Q: The target is a type II toxin-antitoxin system RelE/ParE family toxin from Nitratireductor.

Target sequence: MALKVKFESADEFKLAWADYGLSEDALSLLKRNIARNPVIGKASKNDPQIRRCRFRQHVVAYTVLDTNLDKGEVVIWLLNVTPAQEPQSALGRWSRRALAGAAWVMRFRRGDLPGDDDDE

Starting minibinder: SIDLSKLSADEVIELAERELREMRERGASEEEISAVVGIYILLALRAYKRSNPGDPEGADELEEAAKRRLSQ

Computed backbone of the complex, before any changes:
């Protein structure tokens, strides 16, 4: 069965990407680079699910989350981006926060979350 | 349906071996193989963290072993 890789972007990633003035063409190239070789980045020391790869003058944090293998769909989440020369501690903290949000979204899409939307 | 959150890292790698064998038998390109290998490694690492939180050295070892095993 051929896998279908989809990309999603956390709110943190979208805001940072726009703030750095990075283009839609650059985003397409980043996605292609990751899709061709999903282990291109290096695993985070404290969270091996989060990978970091260099892209131009920036570092991108991403992870894989699944939806359902019998549909052949796998989702790569773009979690955050920061200039390569900045301290990596902030990237780690915000990327873990973005990962928690992404995981919640994926659980909601699968129907695993109890009635939280009904309460809002 | 199959819930990947329930598979162990070893079970993910075994699934990868079956899928890659089928892809190689049908003549999939090296680019196609590389993309799929990478995805399964990431899925196996996710499963490993569920069972082994806070073990980045073990996760690195798993990644390297999976690269060797899935390359045949």
């Amino acid at each position: 069965m051929a896998l279908k890789v989809k990309f999603e972007s956390a709110d943190e990633f979208k805001l940072a990407w726009a703030d750095y003035g990075l283009s839609e063409d650059a985003l397409s190239l980043l996605k292609r680079n990751i899709a061709r070789n999903p282990v291109i980045g290096k695993a985070s020391k404290n969270d091996p699910q989060i990978r970091r790869c260099r892209f131009r003058q920036h570092v991108v944090a991403y992870t894989v989350l699944d939806t359902n293998l019998d549909k052949g769909e796998v989702v790569i989440w773009l979690l955050n981006v920061t200039p390569a020369q900045e301290p990596q501690s902030a990237l780690g903290r915000w990327s873990r926060r973005a990962l928690a949000g992404a995981a919640w979204v994926m659980r909601f899409r699968r129907g695993d979350l109890p009635g939280d939307d009904d309460d809002e | 349906s199959i819930d990947l959150s329930k598979l162990s890292a070893d079970e993910v790698i075994e699934l990868a071996e079956r899928e890659l064998r089928e892809m190689r038998e049908r003549g999939a390109s090296e680019e196609e193989i590389s993309a799929v290998v990478g995805i399964y490694i990431l899925l196996a690492l996710r499963a490993y963290k569920r069972s082994n939180p806070g073990d980045p050295e073990g996760a690195d070892e798993l990644e390297e072993a999976a690269k060797r095993r899935l390359s045949q």

The structures and binding effects here are model predictions, so experiments might show something different. What happens with the binder mutant L4F/E22R/A35G/L45R?

A: It is predicted to bind more tightly and becomes the incumbent, the design that further changes build on. Binder A35 only grazes the target, whereas G35 forms a backbone-to-backbone hydrogen bond with target R36. F4 rests on target L69 as the leucine does, R22 brushes target M1, and R45 sits near the like charge of target R51. Elsewhere, binder Y40 gains a hydrogen bond to the backbone of target M1. Since the changes arrive together, none can take the credit alone.

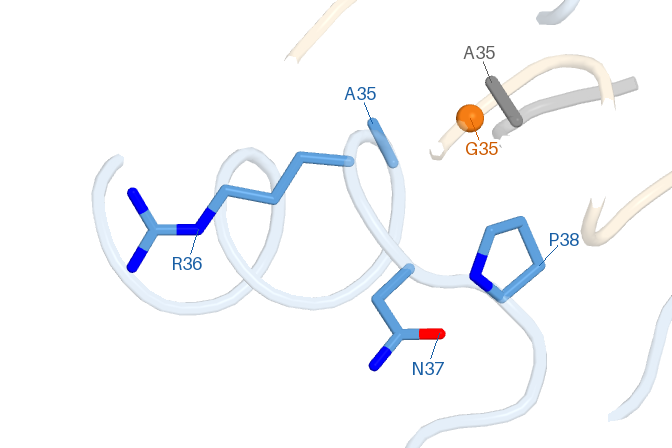
Binder change A35G beside target A35, R36, N37 and P38, with the old side chain in gray, the new residue in orange and the target's residues in blue. Dashes in these pictures mark polar contacts in a single prediction; the text counts only contacts that most of the models share.

Q: What does K49L do on top of that?

A: It is predicted to strengthen binding, so this mutant is the new incumbent. The lysine, in the binder's second helix, has no lasting contact in the previous incumbent, while leucine settles against target P48. A proline ring offers a nonpolar surface, which probably suits leucine better than a flexible, charged side chain.

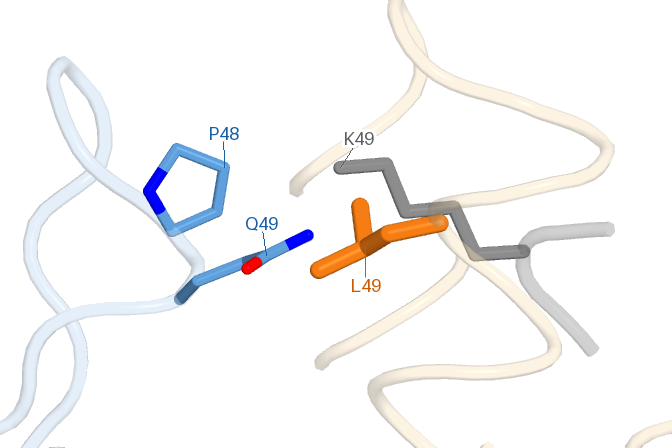
Binder change K49L with target P48 and Q49.

Q: How does S34A fare?

A: Predicted affinity is about the same, and the incumbent keeps its serine. In the second helix, S34 hydrogen-bonds to the backbone of target R36. Alanine lacks the hydroxyl and only skims target R36 and P38. The bond seems dispensable, perhaps because water can replace it.

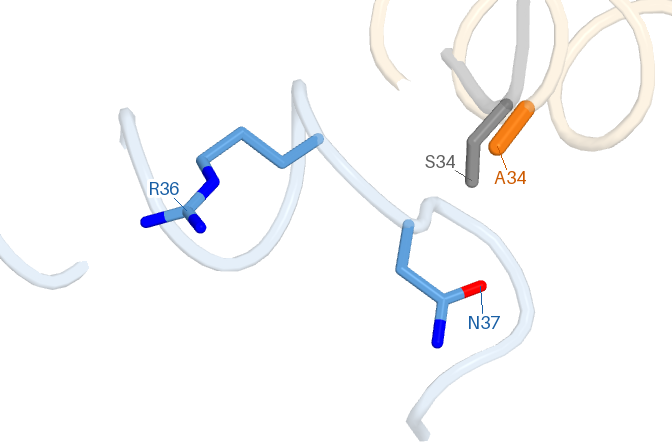
Binder change S34A near target R36 and N37.

Q: And R45W?

A: That is a predicted loss, so arginine stays. In the incumbent, R45 reaches from the second helix to hydrogen-bond with the backbone of target P48, despite the positive charge of target R51 nearby. Tryptophan gives up that bond and lies against target A43, Q49 and R51, while binder I39 loses touch with target I76. Relieving the charge repulsion apparently does not make up for the lost bond and the added bulk.

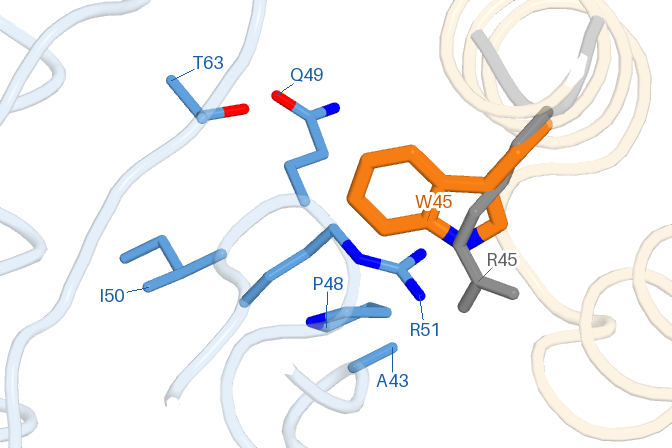
Binder change R45W among target A43, P48, Q49 and R51.

Q: What about E57N, in the third helix?

A: Predicted binding is essentially unchanged, and the change is not kept. The glutamate makes only glancing contact with target K45, and asparagine has no stable partner. Opposite charges can attract, but this loose pairing seems to contribute little.

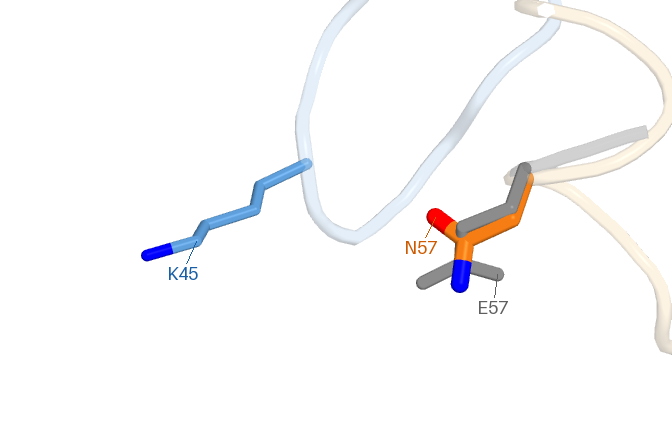
Binder change E57N next to target K45.

Q: What is the effect of L42F?

A: The mutant is predicted to bind more weakly and is set aside. L42, on the second helix, nestles among target P38, V39, R51 and V64. Phenylalanine reaches target Y62 and T63 but loses V39, and binder I2 and F4 lose their contacts too. The larger, flatter ring probably fits this mostly nonpolar site less well, even though it finds new neighbors.

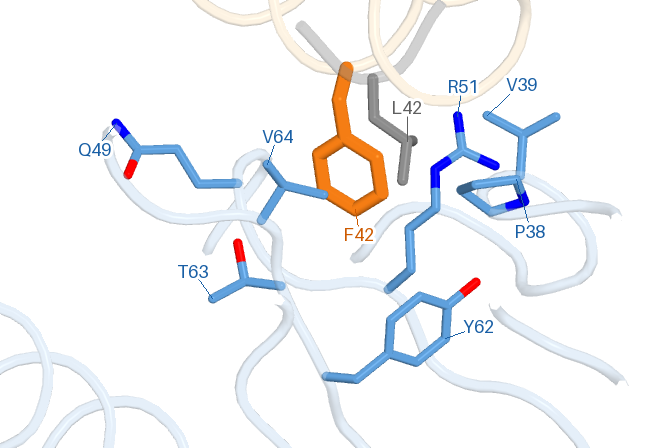
Binder change L42F among target P38, V39, R51, Y62, T63 and V64.

Q: And L42Y at the same position?

A: Predicted affinity decreases sharply, so leucine remains. Tyrosine also reaches target Y62 and T63 and retains R51 and V64, but it loses both P38 and V39. It likely shares phenylalanine's shape problem and adds a hydroxyl, which is costly to bury without a hydrogen-bond partner.

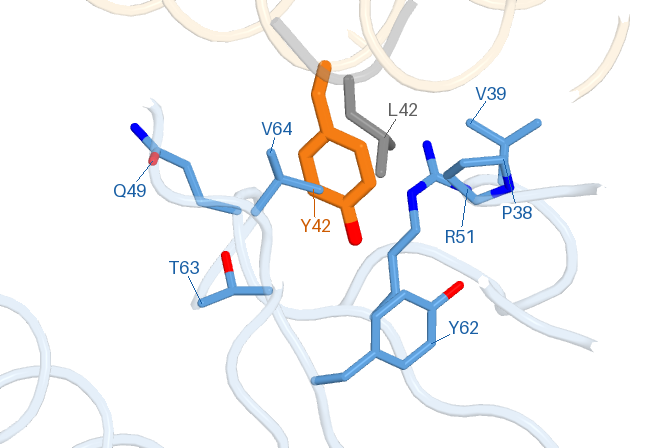
Binder change L42Y with target P38, V39, R51, Y62, T63 and V64.

Q: How does S5T/I39E/R45Q/D60T compare with the incumbent?

A: It brings a large predicted loss and is dropped. I39, on the second helix, normally fills a hydrophobic patch formed by target V5, P38, V74 and I76. Glutamate leaves that patch for target L3, and the binder shifts on the target. Q45 hydrogen-bonds to target R51 in place of the P48 backbone, while binder positions 5 and 60 remain marginal contacts. Putting a charge at a nonpolar patch is the likeliest cause, though this mutant does not isolate it.

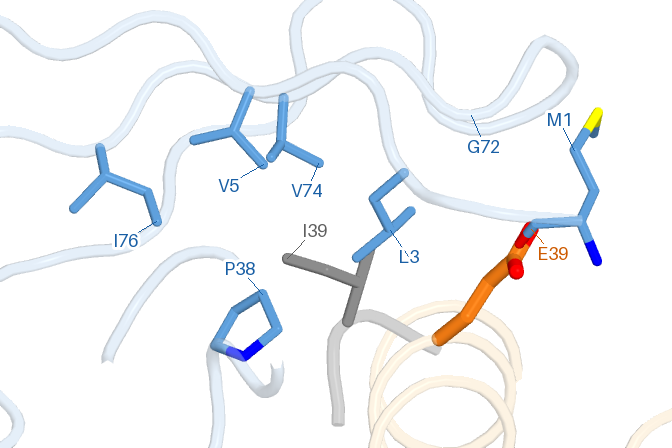
Binder change I39E with target L3, V5, P38, V74 and I76.

Q: What comes of I2S/R22K/G38N/Y40F?

A: This combination is predicted to diminish binding greatly, and none of it is carried forward. S2 and K22 both lose touch with target M1. F40 still leans on target L3 but has no hydroxyl to bond with the M1 backbone. Where binder G38 lightly meets target P38 and V39, asparagine presses against them and hydrogen-bonds to target N37, while binder S34 loses its bond to target R36. Crowding at position 38 and a looser hold on the target's N-terminus could both contribute.

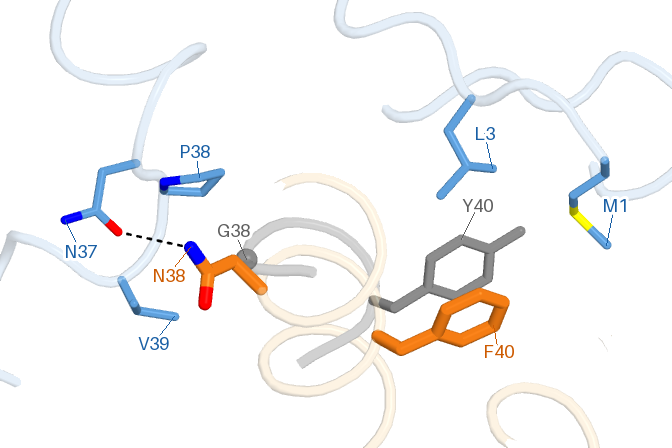
Binder changes G38N/Y40F with target M1, L3, N37, P38 and V39.

Q: What does K67A do?

A: It makes no appreciable difference to predicted affinity, so the incumbent stands. The lysine extends from the third helix to lie against target V39, and alanine falls short. That contact appears peripheral, perhaps because binder I41 and L42 already cover the same valine.

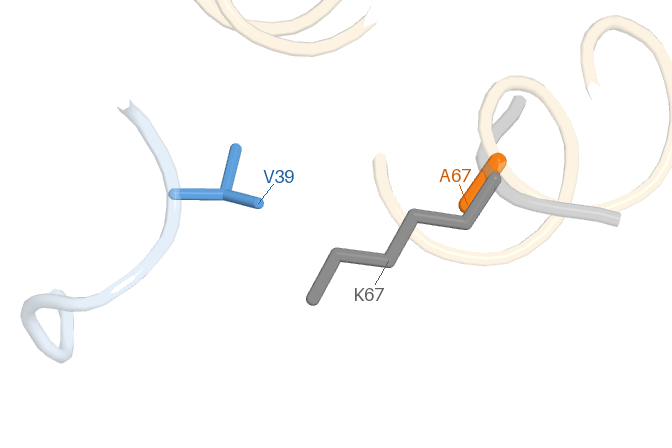
Binder change K67A beside target V39.

Q: How about G38A?

A: It is predicted to bind much more weakly, and glycine stays. The added methyl group turns a light touch on target P38 and V39 into firm contact, but binder S34 loses its bond to the target R36 backbone, and binder F4 comes away from target L3 and D66. A new salt bridge from binder D3 to target R110 does not compensate. The second helix probably needs glycine here to lie close to the target loop, which would also fit the mutant containing G38N.

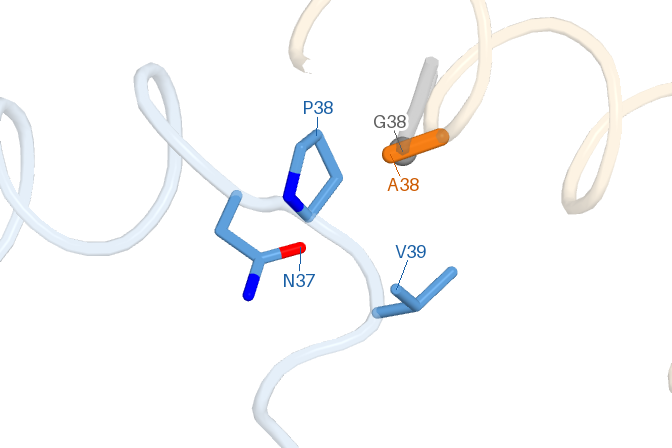
Binder change G38A with target N37, P38 and V39.

Q: What happens with G35A, which restores the starting residue?

A: Predicted binding holds about level, and the incumbent retains G35. Alanine rests against target R36 in place of glycine's backbone hydrogen bond. Unlike position 38, this spot evidently has room for a methyl group. That also suggests A35G is not the main source of the first mutant's predicted gain.

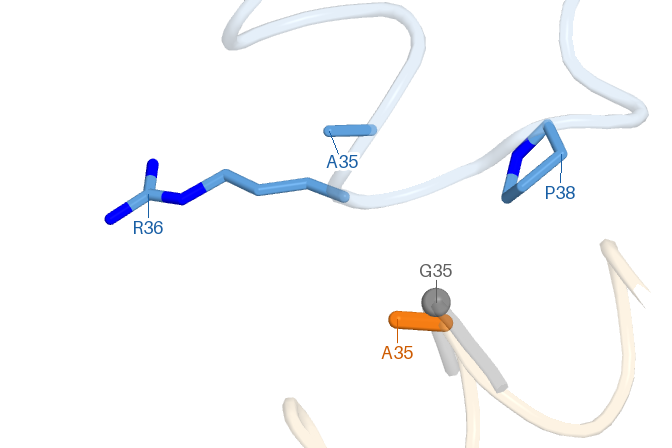
Binder change G35A beside target A35, R36 and P38.

Q: And V12I/R22E/R45L/P56L?

A: The predicted loss is large, and the mutant is discarded. In the incumbent, V12 has no regular target contact, R22 brushes target M1, R45 bonds to the backbone of target P48, and P56 sits against that same proline. The mutant cannot be placed reliably on the target, so its contacts offer no explanation. Altering both of those partners of target P48 may matter, but the blame cannot be assigned.

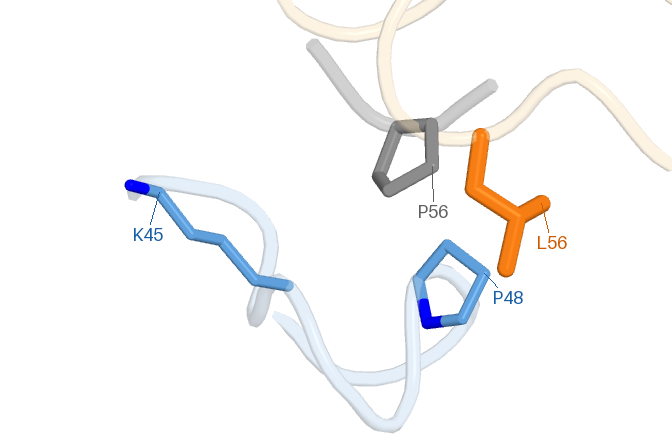
Binder change P56L, from the combined mutant, with target K45 and P48.

Q: What does E63K do?

A: It is predicted to weaken binding severely, so glutamate is retained. E63, on the third helix, forms a salt bridge with target R51, whereas lysine finds no steady partner. Binder I39 also loses contact with target V5 and I76. With binder R45 already close to target R51, the negative charge plausibly balances a positive cluster that lysine would only add to.

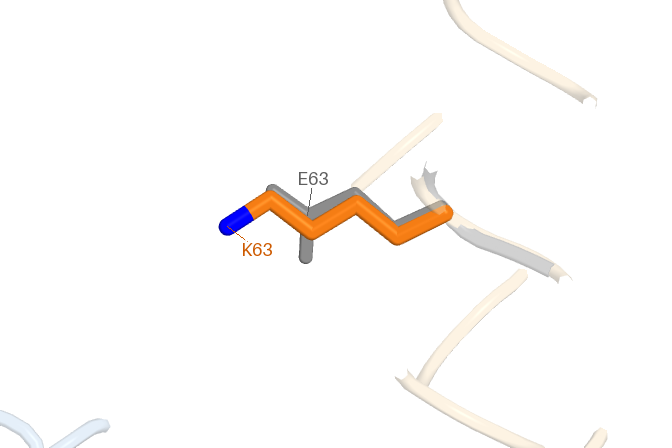
Binder change E63K, with the old binder laid onto the new pose and no target residue near enough to draw.

Q: How does E31P turn out?

A: Predicted affinity hardly moves, and the change is not adopted. E31 lies against target R36 and forms a salt bridge with it, while proline only grazes it. This bridge seems far less important than the one to target R51, possibly because it is more exposed to water. Proline may be tolerated because the position is near the start of the second helix.

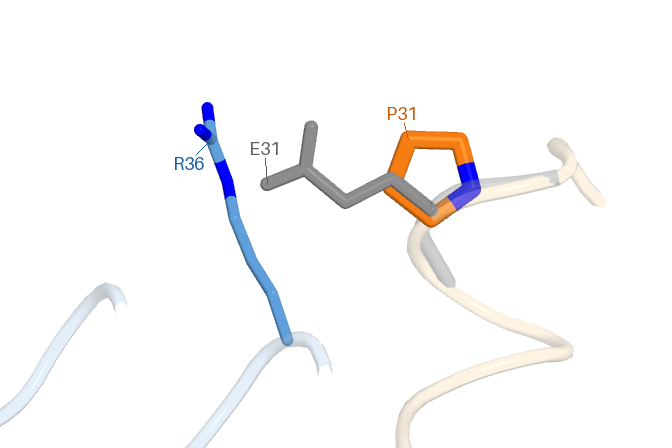
Binder change E31P next to target R36.

Q: What about F4S?

A: The mutant is predicted to bind about as tightly as the incumbent, which stays. F4, in the binder's N-terminal loop, touches target L3 and D66, and serine makes no lasting contact. Binder Y40 also loses its bond to target M1, while binder I39 picks up target L3, perhaps compensating. The aromatic ring appears unnecessary here.

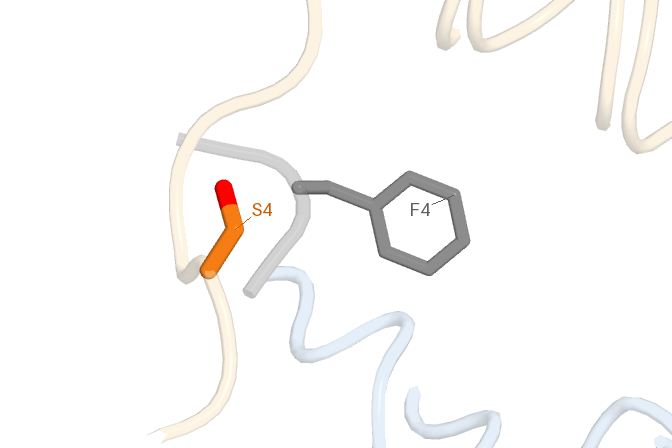
Binder change F4S, with the old binder overlaid on the new pose and no target residue within drawing range.

Q: And P56L on its own?

A: Predicted affinity decreases, so proline remains. P56, early in the third helix, sits against target P48. Leucine keeps that contact and adds target K45, but distant contacts slip, including binder L43 with target V74. Proline's compact, rigid ring may help set how the binder sits. The predicted loss is smaller than for V12I/R22E/R45L/P56L, suggesting that the other changes there add to the damage.

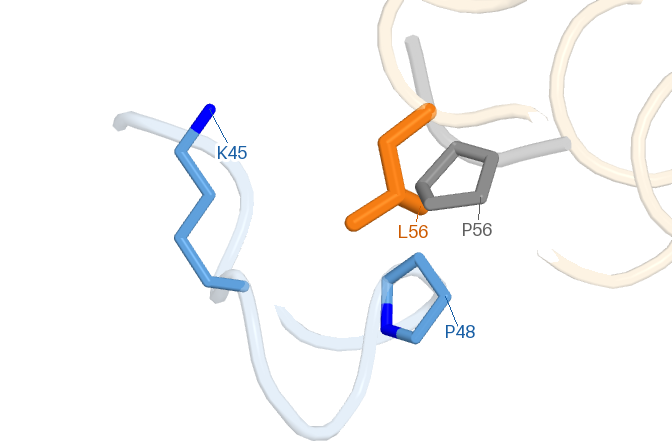
Binder change P56L alone, with target K45 and P48.

Q: Which design comes out best overall?

A: The incumbent carrying L4F/E22R/A35G/L45R/K49L. It is predicted to bind more tightly than the starting design, and its interface is modelled with confidence.

Final sequence: SIDFSKLSADEVIELAERELRRMRERGASEEEISGVVGIYILLARRAYLRSNPGDPEGADELEEAAKRRLSQ

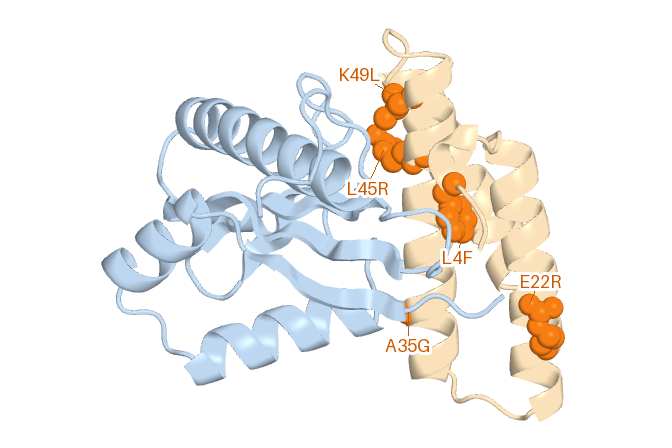
The whole final complex, with the target in pale blue, the binder in pale orange and the side chains that differ from the start as orange spheres.

Q: What does this target want from a binder?

A: The predictions favor a second helix lying close against target P38 and V39, with glycine at binder position 38 and leucine at 42. They also appear to favor a hydrophobic residue such as isoleucine at 39, facing target V5, V74 and I76, though that evidence comes from a combined mutant. Around target P48, the preferred binder residues are leucine at 49, proline at 56 and arginine at 45, with glutamate at 63 pairing with target R51.

Binder positions 4, 31, 34, 35, 57 and 67 each tolerate the single substitution tried, so a visible contact is not always an important one. The predictions argue against any added side chain at 38, aromatic rings at 42, tryptophan at 45, leucine at 56, a positive charge at 63 and probably a negative charge at 39.